# Side-chain changes in a minibinder against a Pantoea LprI-like protein

The target was a lysozyme inhibitor LprI-like N-terminal domain-containing protein from Pantoea, and the binder was a 74-residue minibinder.

Target sequence: MQRTGYVLLFIASLVMSLKCFSEQEYSLNLNGKWKVEHVYVDEDVASAKLITLIPDDPNLKGRIFEFTSDKIKTSIQPDSGCEFPDYHSMNVTILNHLMSSTTEGVQYDPAKSYSLPVKGTLNIHPYSIHCQNGKISPSDEHIEHWLVKLDVNLVLLNWDNQSYILLKKLSDNARFSPSFACERATNDSEKTICHDPDLSSWDVSVAEAYNIVLKQITNTGLDAKIRLAQFHQNQKHWLDARNACSANSTCIKKKMQARVAELIELAKS

Starting binder sequence: MSREELLEALEDIMLEDDDDDDDDDFLYFQMAVDYLDDDDDDKYSPFYYSQFERYFGPEKADRIMELFDRYRAQ

This is the structural model for those sequences.
Amino acid sequence: MQRTGYVLLFIASLVMSLKCFSEQEYSLNLNGKWKVEHVYVDEDVASAKLITLIPDDPNLKGRIFEFTSDKIKTSIQPDSGCEFPDYHSMNVTILNHLMSSTTEGVQYDPAKSYSLPVKGTLNIHPYSIHCQNGKISPSDEHIEHWLVKLDVNLVLLNWDNQSYILLKKLSDNARFSPSFACERATNDSEKTICHDPDLSSWDVSVAEAYNIVLKQITNTGLDAKIRLAQFHQNQKHWLDARNACSANSTCIKKKMQARVAELIELAKS
Amino acid sequence: MSREELLEALEDIMLEDDDDDDDDDFLYFQMAVDYLDDDDDDKYSPFYYSQFERYFGPEKADRIMELFDRYRAQ
């Protein structure tokens, strides 16, 4: 009886602890900074709609979302944020069902077609996002955004242009490094990039876009040595143009944004 | 050290433990030659480091850049 009583008390205590954790785990908490870790595109849908976004597009990958009770602000367009976001619980559903209702596509398994890191049969608890003022994204079209918390540090968000983004939560002390070693910074532009997390993120995006084109030139094979040398010189000329901004962060950012767009257009051709 | 000695040392670093040769090795050796011949070598140092680090990893990239630093300081 005494041994049976201790076992019952222990089991009851354990059950109570599990219940408390479960209730806390399903509450939505987005406050903080999140980085775009992945960009998911179904290339068949993108081609049919003449959408120019590519998988892990450096225009989006690396951008920072800041969530507070008052706003959702992005480094994509800092002047066009979402003011006073409302998060409305949606019905628990299957991921593929939600994707089929909100994304144009003929695929019976859209999560697979978009190469999502989860199965389309996953049961999800989505939330819709409604801004009192402004919007989350730069699209001219009204987008009914929803998000799913896949993990305490991972959020899936439907995005513009029939795409999805994976947001990874940053620690409060997260440091951003550019693509180069900051101890090798030689000019005011490079020093400015090193001290600005947003510029550091854009510098990485330029390097990623450059590498996409570089790899494409290597893969096509014809005249690769000459084309690589020309592309290398083209990048050095662009670096000169960026560095002419000196310490002007707005100038530097505009140069990087334009360069990423230019390189991604080149990669598509 | 001479230019030829530098180039041999760079090639030795780049080819260490490289059993799965990628067609891109010649590209990065050519980038090292371009960096050596650059009239304003400090101007693009962060770019060249980024390329070497991305392809060879940080250990090899640091050794490559140290060789350039030593060569240019003589």

The site on the target was mostly helical, with a loop segment at Ser179 to Ala181. It mixed hydrophobic residues (Phe180, Leu214, Leu228, Leu239) with Tyr210, His232 and charged groups (Arg184, Lys225, Lys236, Asp240). The binder met it mainly through helices 2 and 3. Every structure and binding outcome here was computed, and none was measured.

Each candidate was built on, and compared with, the best design so far, called the incumbent.

## 1. Tyr44Asp

Tyr44Asp, applied to the starting binder, yielded a looser predicted binder. In helix 3, Tyr44 had rested against the target's Lys236, Leu239 and Asp240 and donated a hydrogen bond to Asp240. Aspartate kept no stable contact. It probably lacked the reach and surface of the ring, and its charge would suit a neighboring carboxylate poorly. Contacts gained elsewhere did not compensate, and Tyr44 stayed.

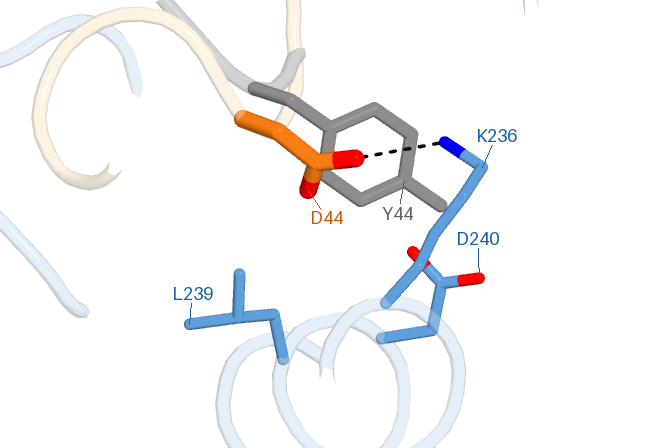
Tyr44Asp beside the target's Lys236, Leu239 and Asp240, with the old side chain gray, the new one orange and target residues blue. Dashes in these pictures mark polar contacts in a single prediction; the description keeps to bonds found in a majority of the models.

## 2. Pro46Val

The binder received Pro46Val, and the predicted outcome was a steep decline. Pro46, in helix 3, had nestled against the target's Phe180, Arg184 and Glu190. With valine, the binder could not be placed reliably. Valine is similar in size and also nonpolar, so proline's ring shape or its restraint on the backbone may have mattered. The change was dropped.

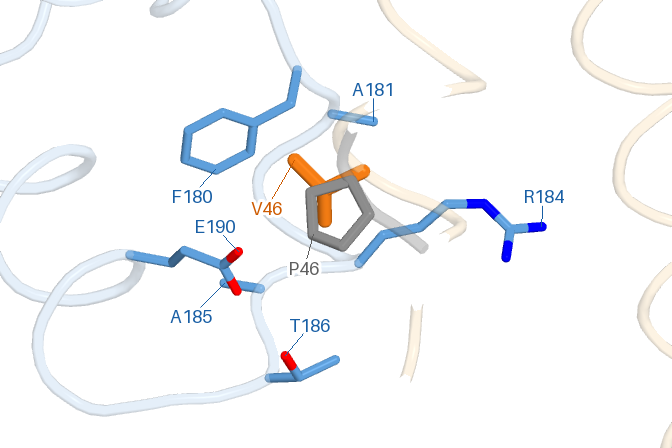
Pro46Val, laid onto the earlier design's pose, near the target's Phe180, Arg184 and Glu190.

## 3. Arg54Ala and Asp69Ser

Together, Arg54Ala and Asp69Ser were expected to weaken the complex greatly. The binder's Arg54, in helix 3, had lain against the target's Asn211, while Asp69, in helix 4, had formed a salt bridge with the target's Arg184. Both replacements were shorter and uncharged, and no dependable pose emerged. Either could have been responsible, and neither was kept.

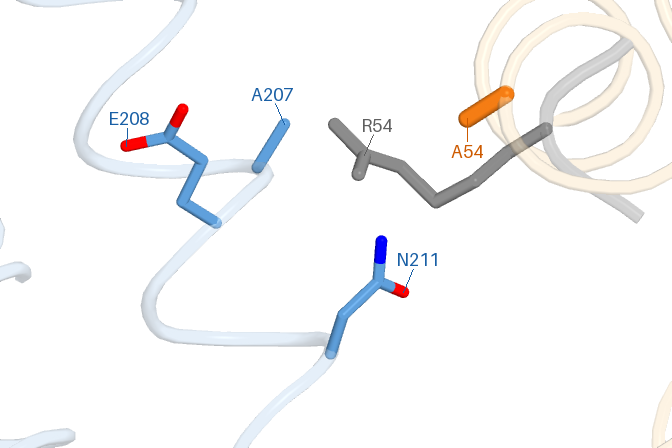
Arg54Ala near the target's Ala207, Glu208 and Asn211.

## 4. Phe26Ile

For Phe26Ile, the prediction was a major setback. Phe26, in binder helix 2, had leaned on the target's Lys225, and the isoleucine candidate had no trustworthy docking geometry. A flat aromatic face can cover a lysine's carbon chain, which the shorter, branched isoleucine may have done poorly. Phe26 was retained.

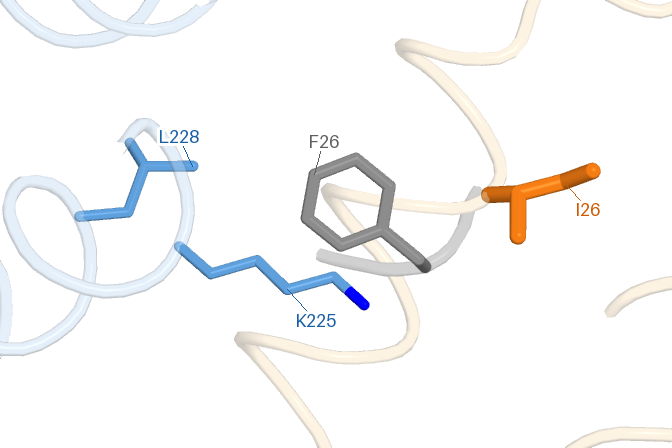
Phe26Ile beside the target's Lys225 and Leu228.

## 5. Asp23Ile and Phe47Tyr

Asp23Ile and Phe47Tyr, applied together, yielded a tighter predicted binder. In helix 2, Asp23 had made no lasting contact, whereas isoleucine settled against the target's Thr218. In helix 3, Phe47 had sat among the target's Tyr210, His232, Gln235 and Leu239. Tyrosine preserved that packing, reached Lys236 and added hydrogen bonds to Tyr210 and His232. The binder's Asp34 also gained a hydrogen bond to the target's Gln233 and a salt bridge with Lys236.

Added nonpolar contact and a well-partnered hydroxyl were both plausible benefits, but their shares could not be separated. This candidate became the incumbent, carrying both changes forward.

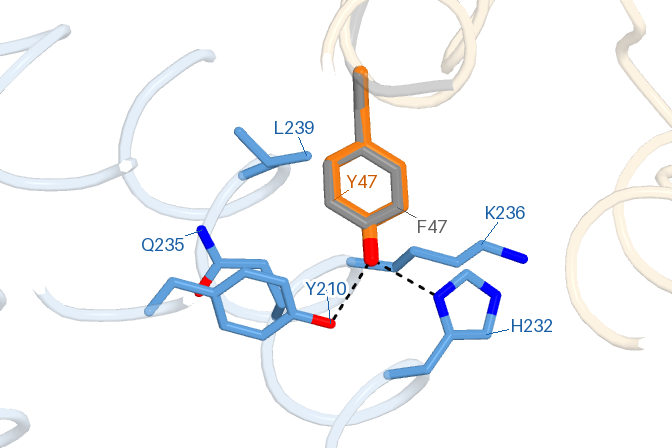
Phe47Tyr among the target's Tyr210, His232, Gln235, Lys236 and Leu239.

## 6. Asp34Glu

The next change was Asp34Glu, and predicted binding declined. Glutamate at this helix 2 position kept aspartate's hydrogen bonds to the target's His232 and Gln233 and its salt bridge with Lys236, but no longer packed against His232. Elsewhere, the binder's Asp24, Leu27 and Ser50 lost contacts with the target's Thr218, Leu214 and Ser179, respectively. Fitting an extra methylene between the same partners may have nudged the binder out of position. Asp34 stayed.

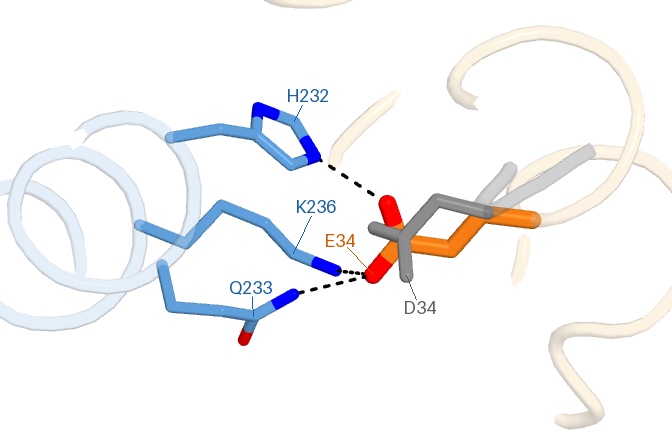
Asp34Glu facing the target's His232, Gln233 and Lys236.

## 7. Phe26Ile and Pro46Glu

Phe26Ile combined with Pro46Glu was expected to weaken the complex severely. The pair replaced the binder's ring against the target's Lys225 and its proline against Phe180, Arg184 and Glu190, leaving no credible pose. Phe26Ile alone had already done similar damage to the starting binder, so this candidate said little about glutamate at position 46. Both changes were discarded.

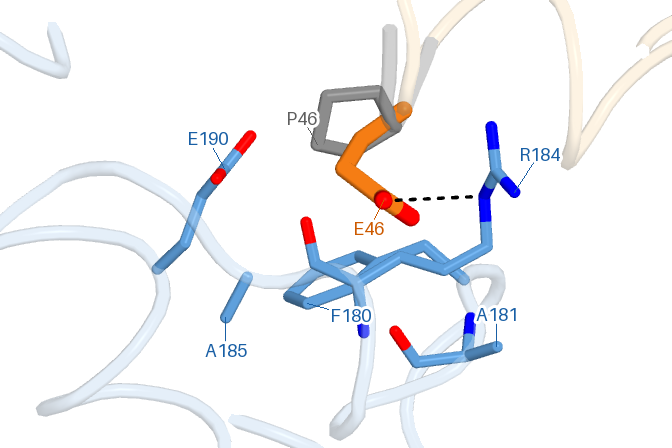
Pro46Glu near the target's Phe180, Arg184 and Glu190.

## 8. Pro46His

Pro46His amounted to a large predicted setback. Histidine still touched the target's Arg184 and Glu190 and added a hydrogen bond to the Arg184 backbone, but lost proline's contact with Phe180. The binder's Asp62 gained a salt bridge with Arg184, while its Ser45, Tyr49 and Ser50 lost contacts with the target's Arg184, Ala181 and Ser179, respectively. Taken with the valine result, this suggested that proline's compact, rigid ring helped seat the surrounding stretch of helix 3. Pro46 remained.

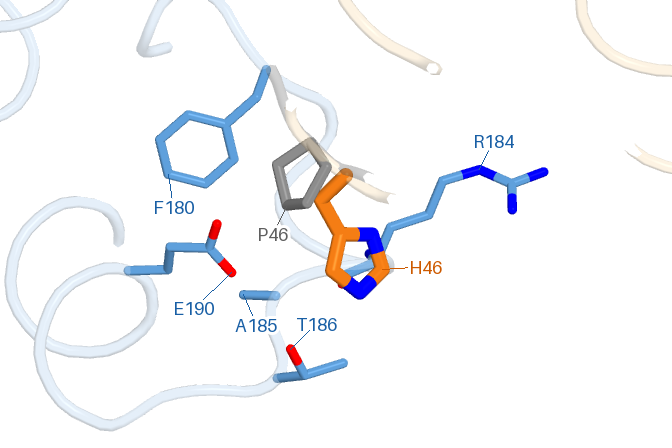
Pro46His beside the target's Phe180, Arg184 and Glu190.

## 9. Tyr47Met

Tyr47Met, applied to the incumbent, yielded a far looser predicted binder. Tyr47 had hydrogen-bonded to the target's Tyr210 and His232 while also contacting Gln235, Lys236 and Leu239. With methionine, the binder's position became uncertain. Phenylalanine had supported a pose without any hydroxyl, so losing the aromatic ring was the likelier problem. Tyr47 was kept.

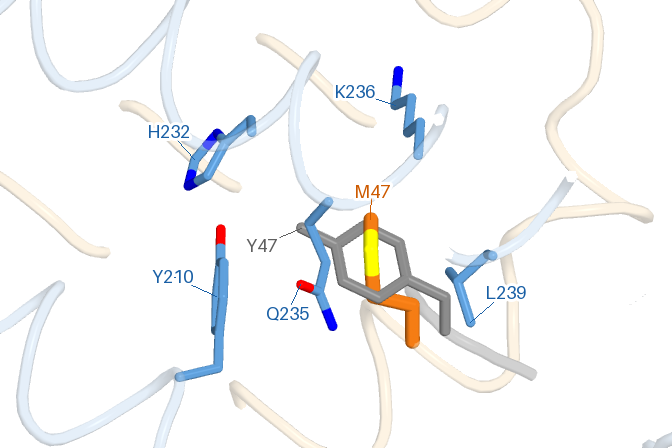
Tyr47Met among the target's Tyr210, His232, Gln235, Lys236 and Leu239.

## 10. Asp42Asn and Tyr47Glu

The binder was given Asp42Asn and Tyr47Glu, and the computed outcome was a sharp decline. Asp42, in a binder loop, had only grazed the target's Thr186, whereas Tyr47 had made extensive contacts around the target's Tyr210 and His232. No reliable pose was found. Exchanging that ring for a carboxylate was the stronger suspect, given the methionine result, although the pair did not isolate it. Neither change was adopted.

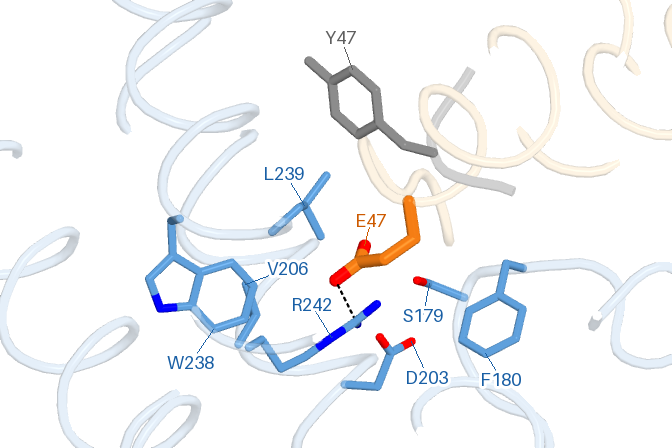
Tyr47Glu with target residues including Phe180, Asp203, Trp238, Leu239 and Arg242.

## 11. Ile23Val and Phe26Met

Ile23Val with Phe26Met was expected to weaken the complex. In helix 2, valine maintained isoleucine's contact with the target's Thr218, but methionine merely brushed Lys225, where phenylalanine had packed. The binder's Asp34 also lost its links to the target's Gln233 and Lys236. This again fitted a preference for a ring at position 26, though the smaller valine might have contributed. The incumbent stood.

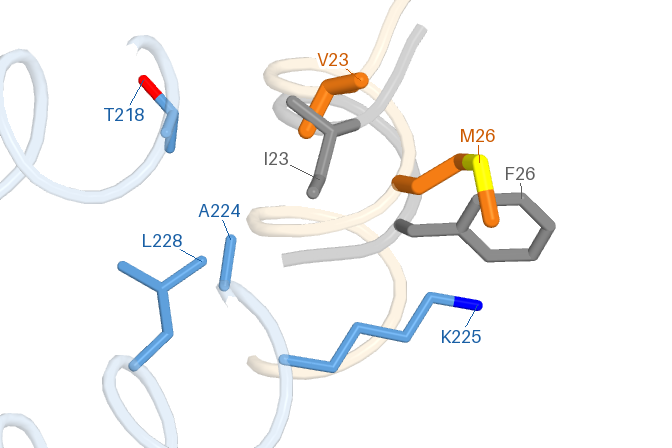
Ile23Val and Phe26Met near the target's Thr218, Ala224, Lys225 and Leu228.

## 12. Leu27Phe

For Leu27Phe, the prediction was an improvement. Leu27, in binder helix 2, had contacted the target's Leu214 and Leu228. Phenylalanine held both and extended to His232. The larger ring probably covered this mostly nonpolar patch more fully without bringing a polar group into it. This candidate became the incumbent.

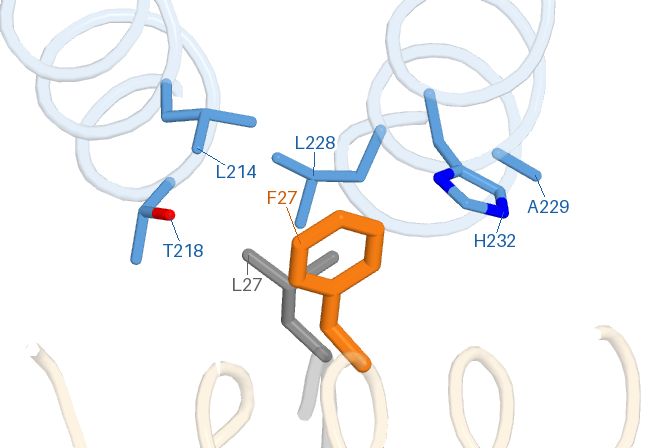
Leu27Phe near the target's Leu214, Leu228 and His232.

## 13. Ser45Glu

Ser45Glu yielded a binder predicted to be about equivalent to the incumbent. In helix 3, serine's hydrogen bond to the target's Arg184 became a salt bridge, but the binder's Asp69 lost its own bridge to that arginine. The binder's Tyr48 gained packing against the target's Lys236, while Asp42 and Ser50 lost contacts with the target's Thr186 and Ser179. Arg184 seemed to have traded one acidic partner for another with little net benefit. Ser45 stayed.

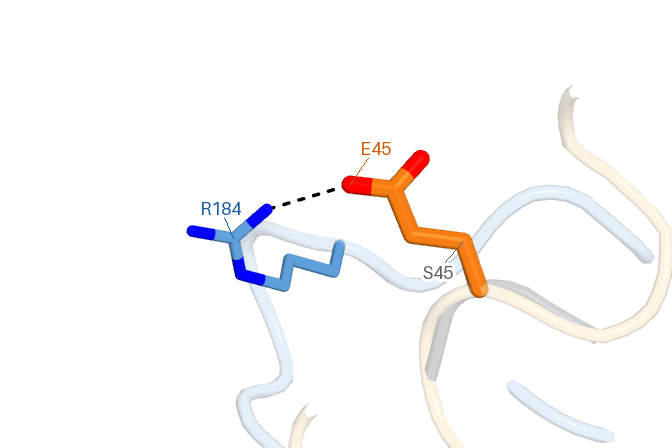
Ser45Glu beside the target's Arg184.

## 14. Phe27Tyr

Phe27Tyr was introduced into the binder, and predicted binding fell steeply. Tyrosine retained the contacts with the target's Leu214, Leu228 and His232 and added a hydrogen bond to Tyr210. The binder's Tyr48 and Ser50 gained hydrogen bonds too, but its Tyr47 stopped packing against the target's Tyr210, and Asp42 left the target's Thr186. The hydroxyl may have disturbed the fit around Tyr47 or been costly to bury, though the contacts did not fully explain so large a loss. Phe27 was retained.

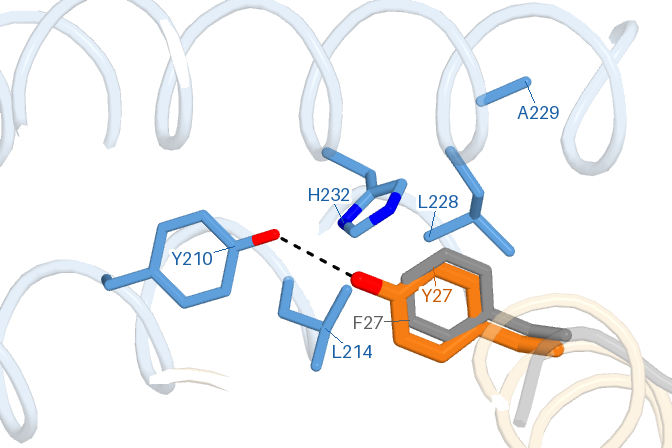
Phe27Tyr near the target's Tyr210, Leu214, Leu228 and His232.

## 15. Gln51Glu and Arg54Gln

Gln51Glu and Arg54Gln together were expected to weaken the complex greatly. In helix 3, Gln51 had rested on the target's Tyr210, and Arg54 had packed against and hydrogen-bonded to Asn211. The candidate had no convincing pose. Both changes made an acidic binder more negative near the target's Glu208, so repulsion was one possible cause. Arg54 had also been replaced in candidate 3, but never alone, so its importance remained unproven. Both changes were dropped.

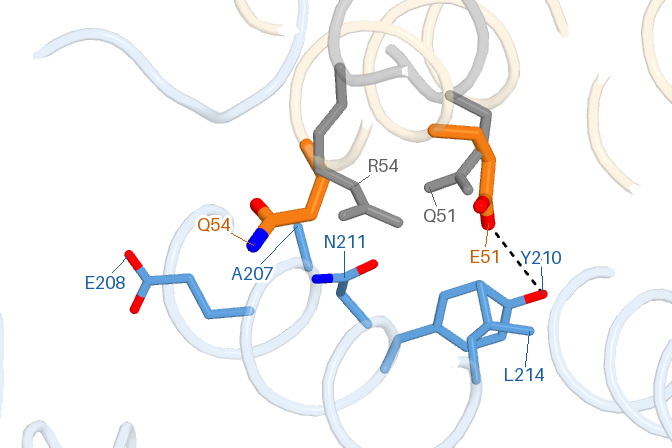
Gln51Glu and Arg54Gln near the target's Glu208, Tyr210 and Asn211.

## The final design

The best design overall was candidate 12, carrying Asp23Ile, Leu27Phe and Phe47Tyr. It was predicted to bind far better than the starting binder, and its interface was modelled with confidence.

Final binder sequence: MSREELLEALEDIMLEDDDDDDIDDFFYFQMAVDYLDDDDDDKYSPYYYSQFERYFGPEKADRIMELFDRYRAQ

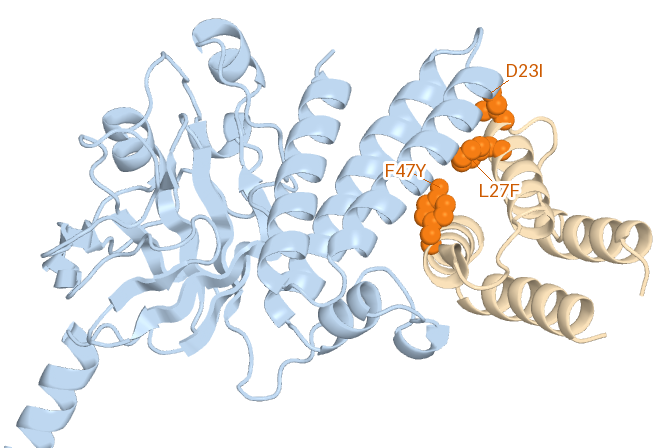
The whole final complex, with the target pale blue, the binder pale orange and the side chains that differ from the start shown as orange spheres.

## What this target wants from a binder

The predictions favored rings at the main packing positions. In binder helix 2, that meant Phe26 against the target's Lys225 and Phe27 across Leu214, Leu228 and His232. In helix 3, it meant Tyr44 by the target's Leu239 and Asp240, Pro46 against Phe180, and an aromatic residue at position 47 beside Tyr210 and His232. Tyr47 was favored jointly with the nonpolar Ile23, which met the target's Thr218.

Among polar positions, the predictions preferred the short Asp34 to glutamate for reaching the target's His232, Gln233 and Lys236. Position 45 accepted serine or glutamate opposite the target's Arg184. The binder's Gln51, Arg54 and Asp69 seemed prudent to keep, although they were changed only in pairs.

The predictions argued against replacing Pro46, giving up the rings at binder positions 26, 44 and 47, or adding a hydroxyl at position 27. A new hydrogen bond or salt bridge brought no predicted gain in the candidates where established contacts nearby were lost.